The target was a type II toxin-antitoxin system toxin of the RelE/ParE family.

Target sequence: MFDIKYSRQAVKYLKSLDKTLVLRILHKIEKLKEEPIQHDSKTVEGYDEKLFRVRVGDYRILYEVDYKNNLIGIVKIEKRGRAY

Starting nanobody, numbered sequentially along the chain: EVQLVESGGGLVQPGGSLTLSCAASGSFSSSDITAWYRQAPGKKRELVAGIIGATSTGYMDSVKGRFTISRDNAKNSVYLQMNSLRAEDTAVYYCAALKEDHGGYFKRYWGQGTLVTVSS

A model of the two together, with the target as the first chain:
């Protein structure tokens, strides 16, 4: 079972969101402890390290997995833009 | 490391009330996110209620109006007041907190759980 660490930026962003949405996002992230690669996980291009994302509604959660130390790092949470 | 210890579980009759307490080994701040989860036998752990900062709360639909989450920062404690209890509320209840660690990141901490049994 993995341990999960959240960046300060991710928590700050969560605090700006609707409280019900925050709880849904945290619930989705908690699932990563048992299975770091979920059905809806995809890799994110443009990083030296392997970075993944999962989604809750219009939001995506960017995270990295450290299999050596059984750690998941929540890097950022962001709204999938409607473009522009 | 932060430790969370739940208490207040037990056997209660339908329609009864219980107050669950969750004592933290460290203080809560306005940046902390605290929640209660529960897990009934053979089921997945589910969110019951959560609190962000001093006053912002959310509840799952099945407990809304019956359960109240609160936090007392002076006592480093989170509470779940459960009223009008039903058999389907039978579960192990877990306290969880998302708190800043000294390393500049936030971690989610879990208690060991407290059993609530609603039965005549």
């Amino acid at each position: 079972m993995f341990d999960i660490k959240y960046s300060r930026q991710a928590v700050k962003y969560l605090k700006s969101l609707d409280k019900t949405l925050v709880l849904r996002i945290l619930h989705k992230i908690e699932k990563l402890k048992e299975e770091p690669i979920q059905h809806d996980s995809k890799t994110v291009e443009g990083y030296d390290e392997k970075l993944f994302r999962v989604r809750v509604g219009d939001y995506r959660i960017l995270y990295e997995v450290d299999y050596k130390n059984n750690l998941i790092g929540i890097v950022k949470i962001e709204k999938r833009g409607r473009a522009y | 490391e932060v430790q969370l210890v739940e208490s207040g579980g037990g056997l209660v009759q339908p329609g009864g009330s219980l107050t669950l307490s969750c004592a933290a080994s460290g203080s809560f701040s306005s940046s902390d996110i605290t929640a209660w989860y529960r897990q009934a036998p053979g089921k997945k752990r589910e969110l019951v209620a959560g609190i962000i900062g001093a006053t912002s709360t959310g509840y799952m639909d099945s407990v809304k109006g019956r359960f109240t989450i609160s936090r007392d920062n002076a006592k480093n404690s989170v509470y779940l007041q459960m009223n009008s209890l039903r058999a389907e509320d039978t579960a192990v209840y877990y306290c969880a907190a998302l708190k800043e660690d000294h390393g500049g990141y936030f971690k989610r901490y879990w208690g060991q759980g407290t059993l609530v049994t609603v039965s005549s």

Nothing was measured at the bench: all structures and effects on binding are computed predictions.

## Candidate 1

Changing the binder's glycine 58 to asparagine, in CDR2, gave weaker predicted binding than the starting design. Gly58 had only grazed target Leu23, and the variant could not be placed confidently. Its contacts were therefore unknown, as was the cause.

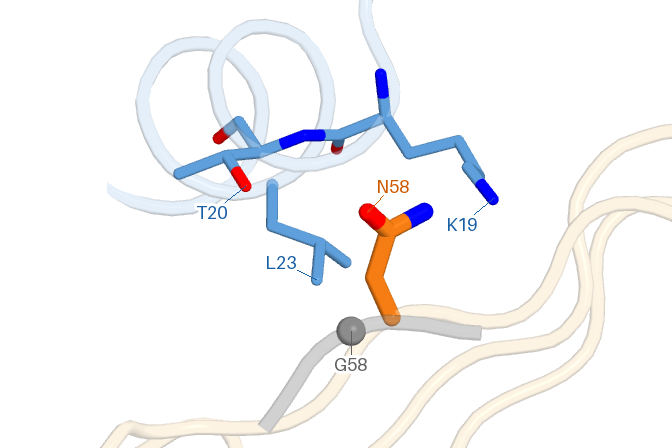
Glycine 58 to asparagine, with the old residue gray, the new one orange, and target Lys19, Thr20 and Leu23 blue. Throughout, dashed lines are the polar contacts of just the one model drawn; the text goes by what most predictions agree on, which may be fewer bonds.

## Candidate 2

For glycine 50 to aspartate in CDR2 plus glycine 104 to lysine in CDR3, modelled binding was weaker than the start's. The glycines had brushed target Leu23 and Arg8, respectively, and no reliable complex emerged afterward. An acid beside leucine or a positive charge beside arginine could each have been responsible.

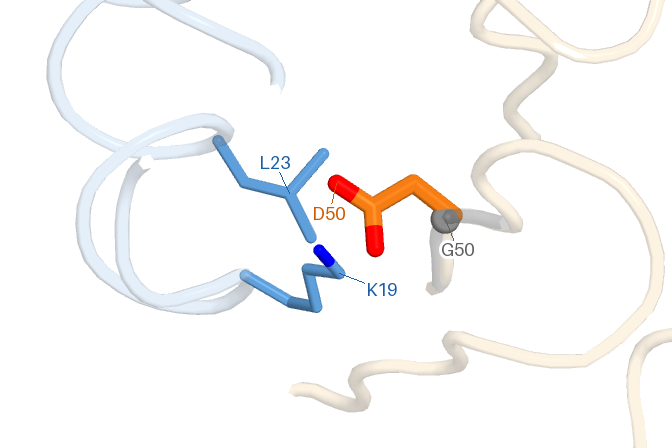
Glycine 50 to aspartate, laid onto the earlier pose, with target Lys19 and Leu23.

## Candidate 3

With tyrosine 105 to glutamate in CDR3, the nanobody was predicted to bind worse. Tyr105 had rested against target Lys5, while the variant's position was uncertain. Although glutamate complements lysine's charge, a broad ring against its hydrocarbon stem may have mattered more.

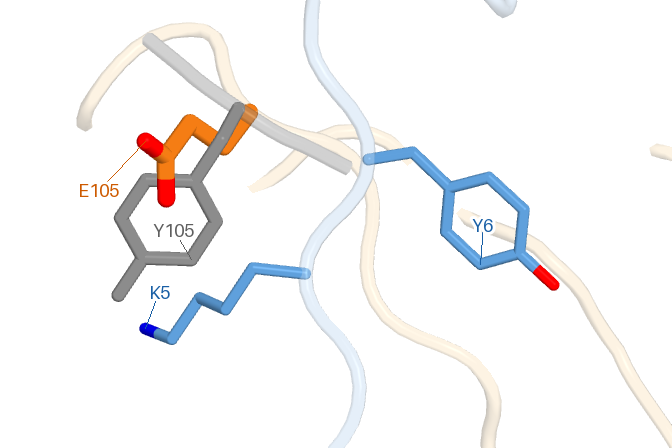
Tyrosine 105 to glutamate, with target Lys5 and Tyr6.

## Candidate 4

The computed consequence of serine 31 to aspartate in CDR1 and lysine 107 to alanine in CDR3 was preserved binding. Asp31 kept serine's packing against target Lys15 and added a salt bridge to it. Lys107 had skimmed target Asp3, Ile4 and Lys5, whereas alanine skimmed only Ile4. A gain and a loss may have cancelled, and the start remained the best design so far.

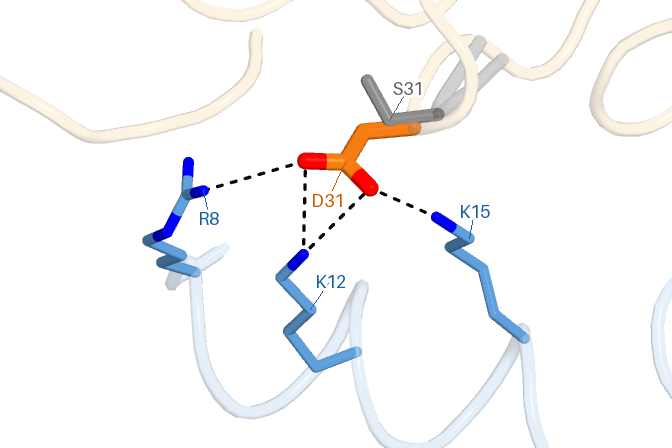
Serine 31 to aspartate, with target Arg8, Lys12 and Lys15.

## Candidate 5

After serine 56 to tyrosine in CDR2, predicted engagement with the target faded. Serine had sat against target Lys19. The ring may have been too bulky there, but without a trustworthy pose that remained a guess.

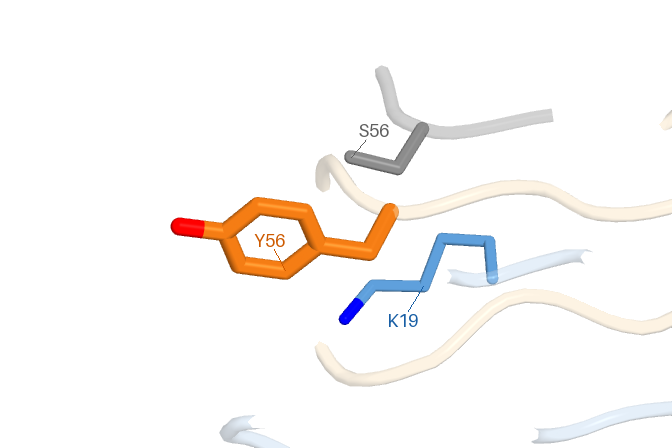
Serine 56 to tyrosine, with target Lys19.

## Candidate 6

With glutamate 100 to isoleucine in CDR3, modelled recognition of the target was poorer. Glu100 had formed a salt bridge with target Arg8, and the variant found no convincing placement. Isoleucine cannot pair with a charge, so losing that bridge was the likely cause.

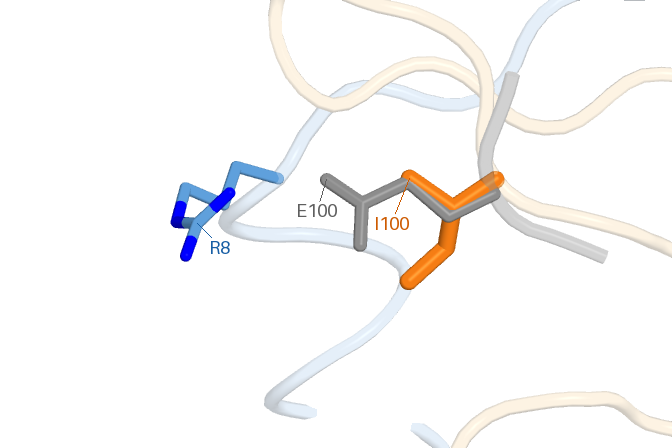
Glutamate 100 to isoleucine, with target Arg8.

## Candidate 7

The glycine 104 to glutamate variant was expected to bind on par with the start. Like glycine, glutamate made only glancing contact with target Arg8, although neighboring binder Gly103 gained a backbone hydrogen bond to that arginine. Bringing opposite charges near each other produced no salt bridge, and the substitution was not kept.

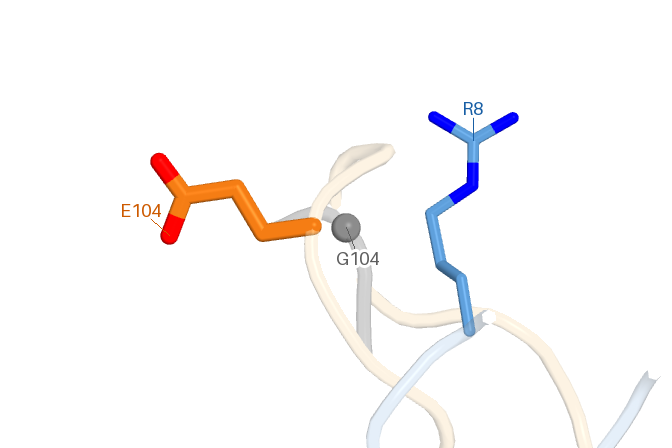
Glycine 104 to glutamate, with target Arg8.

## Candidate 8

For serine 31 to aspartate alone, predicted binding was stronger than the start's. Asp31 retained the packing against target Lys15 and added a hydrogen bond to it involving the backbone. An acid plausibly suited this positively charged patch, and the comparison with candidate 4 suggested that Ala107 had offset the benefit there. This became the best design so far.

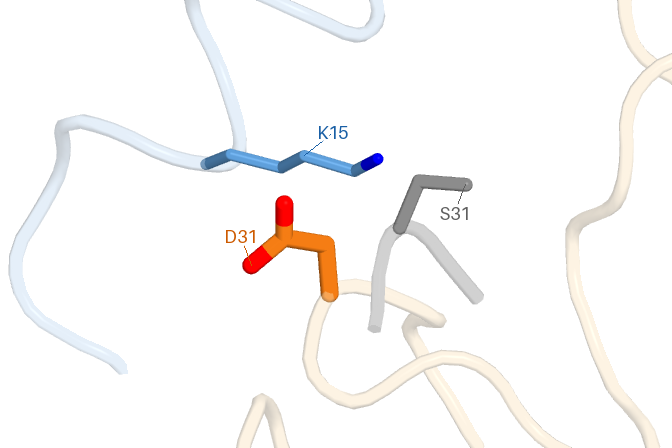
Serine 31 to aspartate, with target Lys15.

## Candidate 9

With histidine 102 to asparagine and glycine 103 to proline in CDR3, the nanobody was modelled to bind about as well as the Asp31 design. Position 102 made no lasting target contact before or after, while position 103 went from none to a light touch on target Arg8. Neither substitution was carried forward.

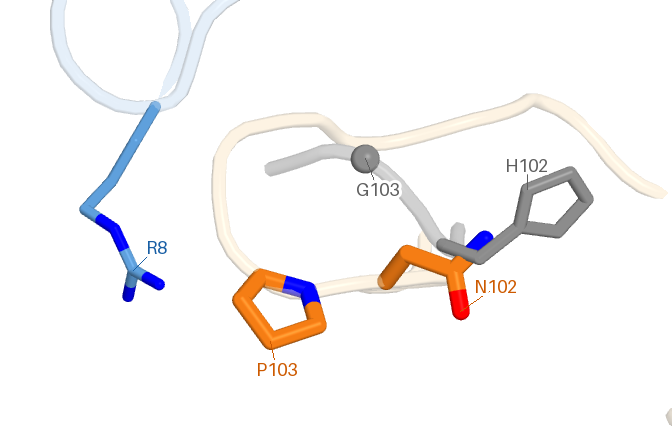
Histidine 102 to asparagine and glycine 103 to proline, with target Arg8 and the old binder laid onto the new pose.

## Candidate 10

The predicted consequence of glycine 103 to proline alone was weakened binding. Neither residue held a steady target contact, and binder Gly104 gained a backbone-to-backbone hydrogen bond with target Arg8, so the contacts did not explain the decline. Proline may have constrained the loop in a way that Asn102 had relieved in candidate 9.

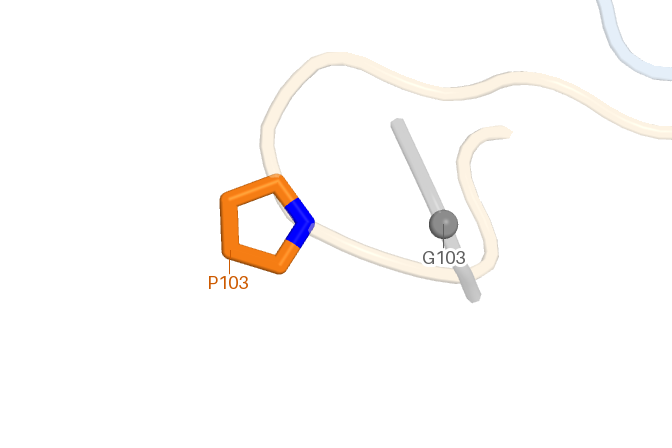
Glycine 103 to proline, with the old binder laid onto the new pose and no target residue near enough to draw.

## Candidate 11

After glycine 53 to threonine in CDR2 and phenylalanine 106 to aspartate in CDR3, computed engagement weakened. Gly53 had made no stable contact, but Phe106 had lain against target Arg8 and Val11 while its backbone hydrogen-bonded to that of target Tyr6. The variant could not be positioned reliably. Losing the ring was the likelier cause, though the two substitutions were not separated.

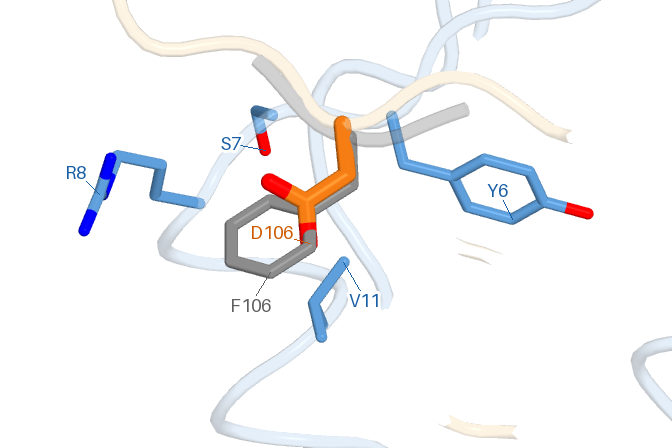
Phenylalanine 106 to aspartate, with target Tyr6, Ser7, Arg8 and Val11.

## Candidate 12

With lysine 107 to valine and arginine 108 to methionine in CDR3, predicted recognition was better. Where Lys107 had grazed target Ile4, valine packed against target Lys5. Met108 gave up arginine's salt bridge with target Glu30 and only brushed that residue.

Valine favors an extended backbone, which may have suited a position alongside the target's strand. Shedding two positive charges may also have helped against a surface rich in lysine. Neither substitution could be credited alone, and both joined Asp31 in the best design so far.

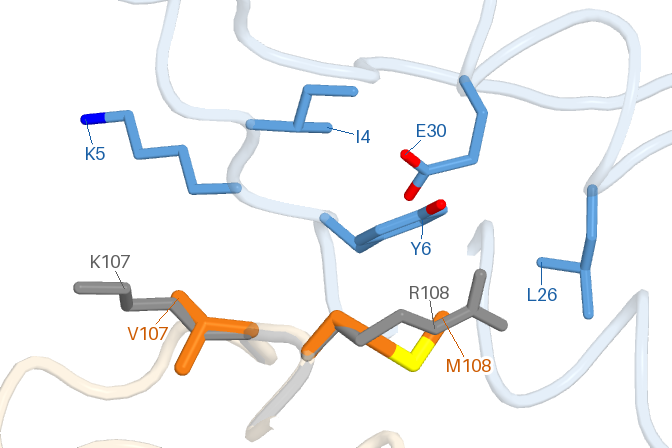
Lysine 107 to valine and arginine 108 to methionine, with target Ile4, Lys5, Tyr6, Leu26 and Glu30.

## Candidate 13

The glycine 53 to valine variant was expected to bind more strongly than the best design so far. Glycine had offered no steady contact, whereas valine leaned on target Lys15, plausibly against the nonpolar part of its side chain.

In the binder's framework, Arg45 gained a salt bridge with target Glu30, and Leu47 gained packing against target Leu26. Binder Ser56 lost its packing against target Lys19, and binder Asp31 lost a salt bridge to Lys15 that had appeared in the preceding design. The benefit may thus have come partly from a wider resettling of the interface. Val53 was kept.

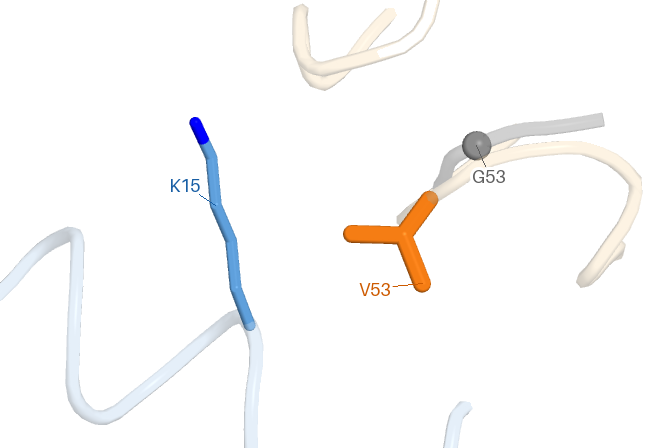
Glycine 53 to valine, with target Lys15.

## Candidate 14

For glycine 58 to methionine with phenylalanine 106 to tryptophan, modelled binding was weaker than that of the Val53 design. Met58 turned faint contacts with target Lys19 and Leu23 into packing, and binder Thr57 gained a backbone hydrogen bond to Lys19. Trp106 preserved phenylalanine's contacts with target Tyr6, Arg8 and Val11.

However, binder Arg45 lost its bridge to target Glu30, and binder Ile52 and Leu98 stopped packing against target Lys19 and Val11, respectively. Extra bulk at either position may have bought local contact at the expense of overall fit.

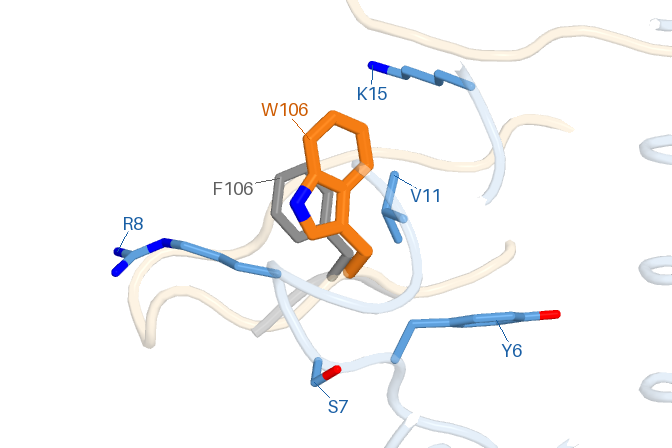
Phenylalanine 106 to tryptophan, with target Tyr6, Ser7, Arg8, Val11 and Lys15.

## Candidate 15

With phenylalanine 106 to proline, the nanobody was predicted to bind far worse. The contacts did not account for this: proline kept a backbone hydrogen bond with target Tyr6 and the packing against Arg8 and Val11, and added packing against Tyr6. Binder Gly104 even gained a backbone hydrogen bond to Arg8. Proline lacks both the aromatic surface and a backbone NH, and its rigidity may have suited pairing with the target's strand poorly.

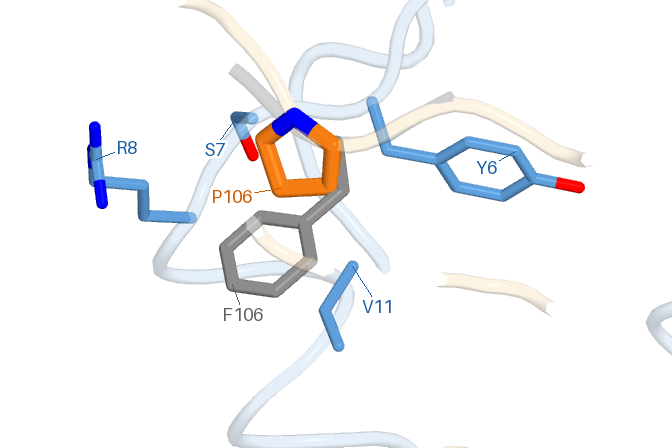
Phenylalanine 106 to proline, with target Tyr6, Ser7, Arg8 and Val11.

## Candidate 16

The computed consequence of glycine 103 to proline with glycine 104 to glutamate was essentially unchanged binding. Position 103, previously without a steady contact, gained a backbone hydrogen bond to target Arg8. Glu104 skimmed target Tyr6, Ser7 and Arg8, where glycine had skimmed only Arg8. As in candidate 9, Pro103 seemed tolerable when a neighbor changed too, but the pair was not kept.

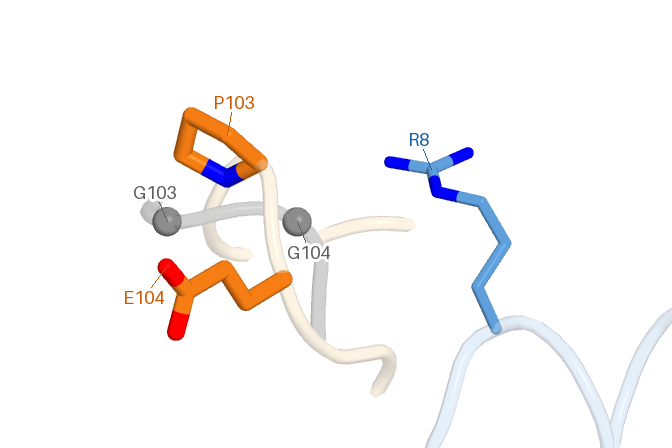
Glycine 103 to proline and glycine 104 to glutamate, with target Arg8.

## The final design

The overall best was candidate 13: EVQLVESGGGLVQPGGSLTLSCAASGSFSSDDITAWYRQAPGKKRELVAGIIVATSTGYMDSVKGRFTISRDNAKNSVYLQMNSLRAEDTAVYYCAALKEDHGGYFVMYWGQGTLVTVSS

It carried Asp31, Val53, Val107 and Met108. Its predicted binding was far better than the start's, with moderate confidence in the modelled interface.

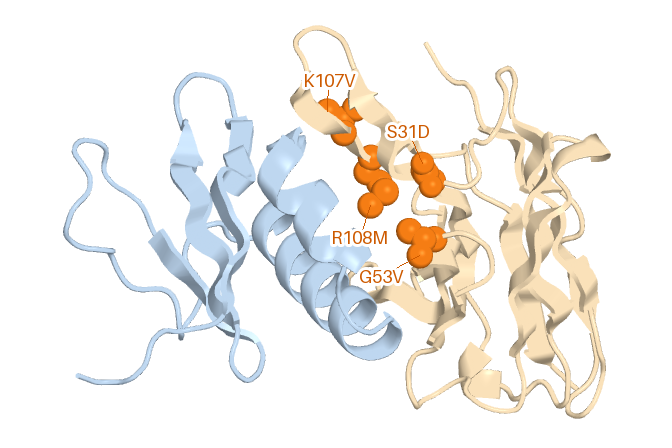
The whole final complex, with the target pale blue, the binder pale orange and side chains that differ from the start as orange spheres.

The predictions favored a CDR3 lying along the target's strand at Lys5 and Tyr6. Phenylalanine worked best at binder position 106, pairing its backbone with target Tyr6 and covering Arg8 and Val11. They also favored an acid at 100 for target Arg8 and an aromatic ring at 105 for target Lys5, with uncharged valine and methionine as a pair at 107 and 108.

On the target's helices, Lys15 was best served by an acid at binder position 31 and a compact hydrophobic side chain at 53. Binder Ile52 covered target Lys19 and Val22, binder Leu47 covered Leu23 and Leu26, and framework Tyr37, Arg45 and Trp110 met target Glu30, although none of these five was varied.

The predictions argued against proline at 106, removing the charge at 100, glutamate at 105, tyrosine at 56 and a lone proline at 103. Every variant that replaced glycine 50 or 58 also fared worse, though only Asn58 was tried alone. Extra contacts or a nearby opposite charge were not enough by themselves to improve predicted binding.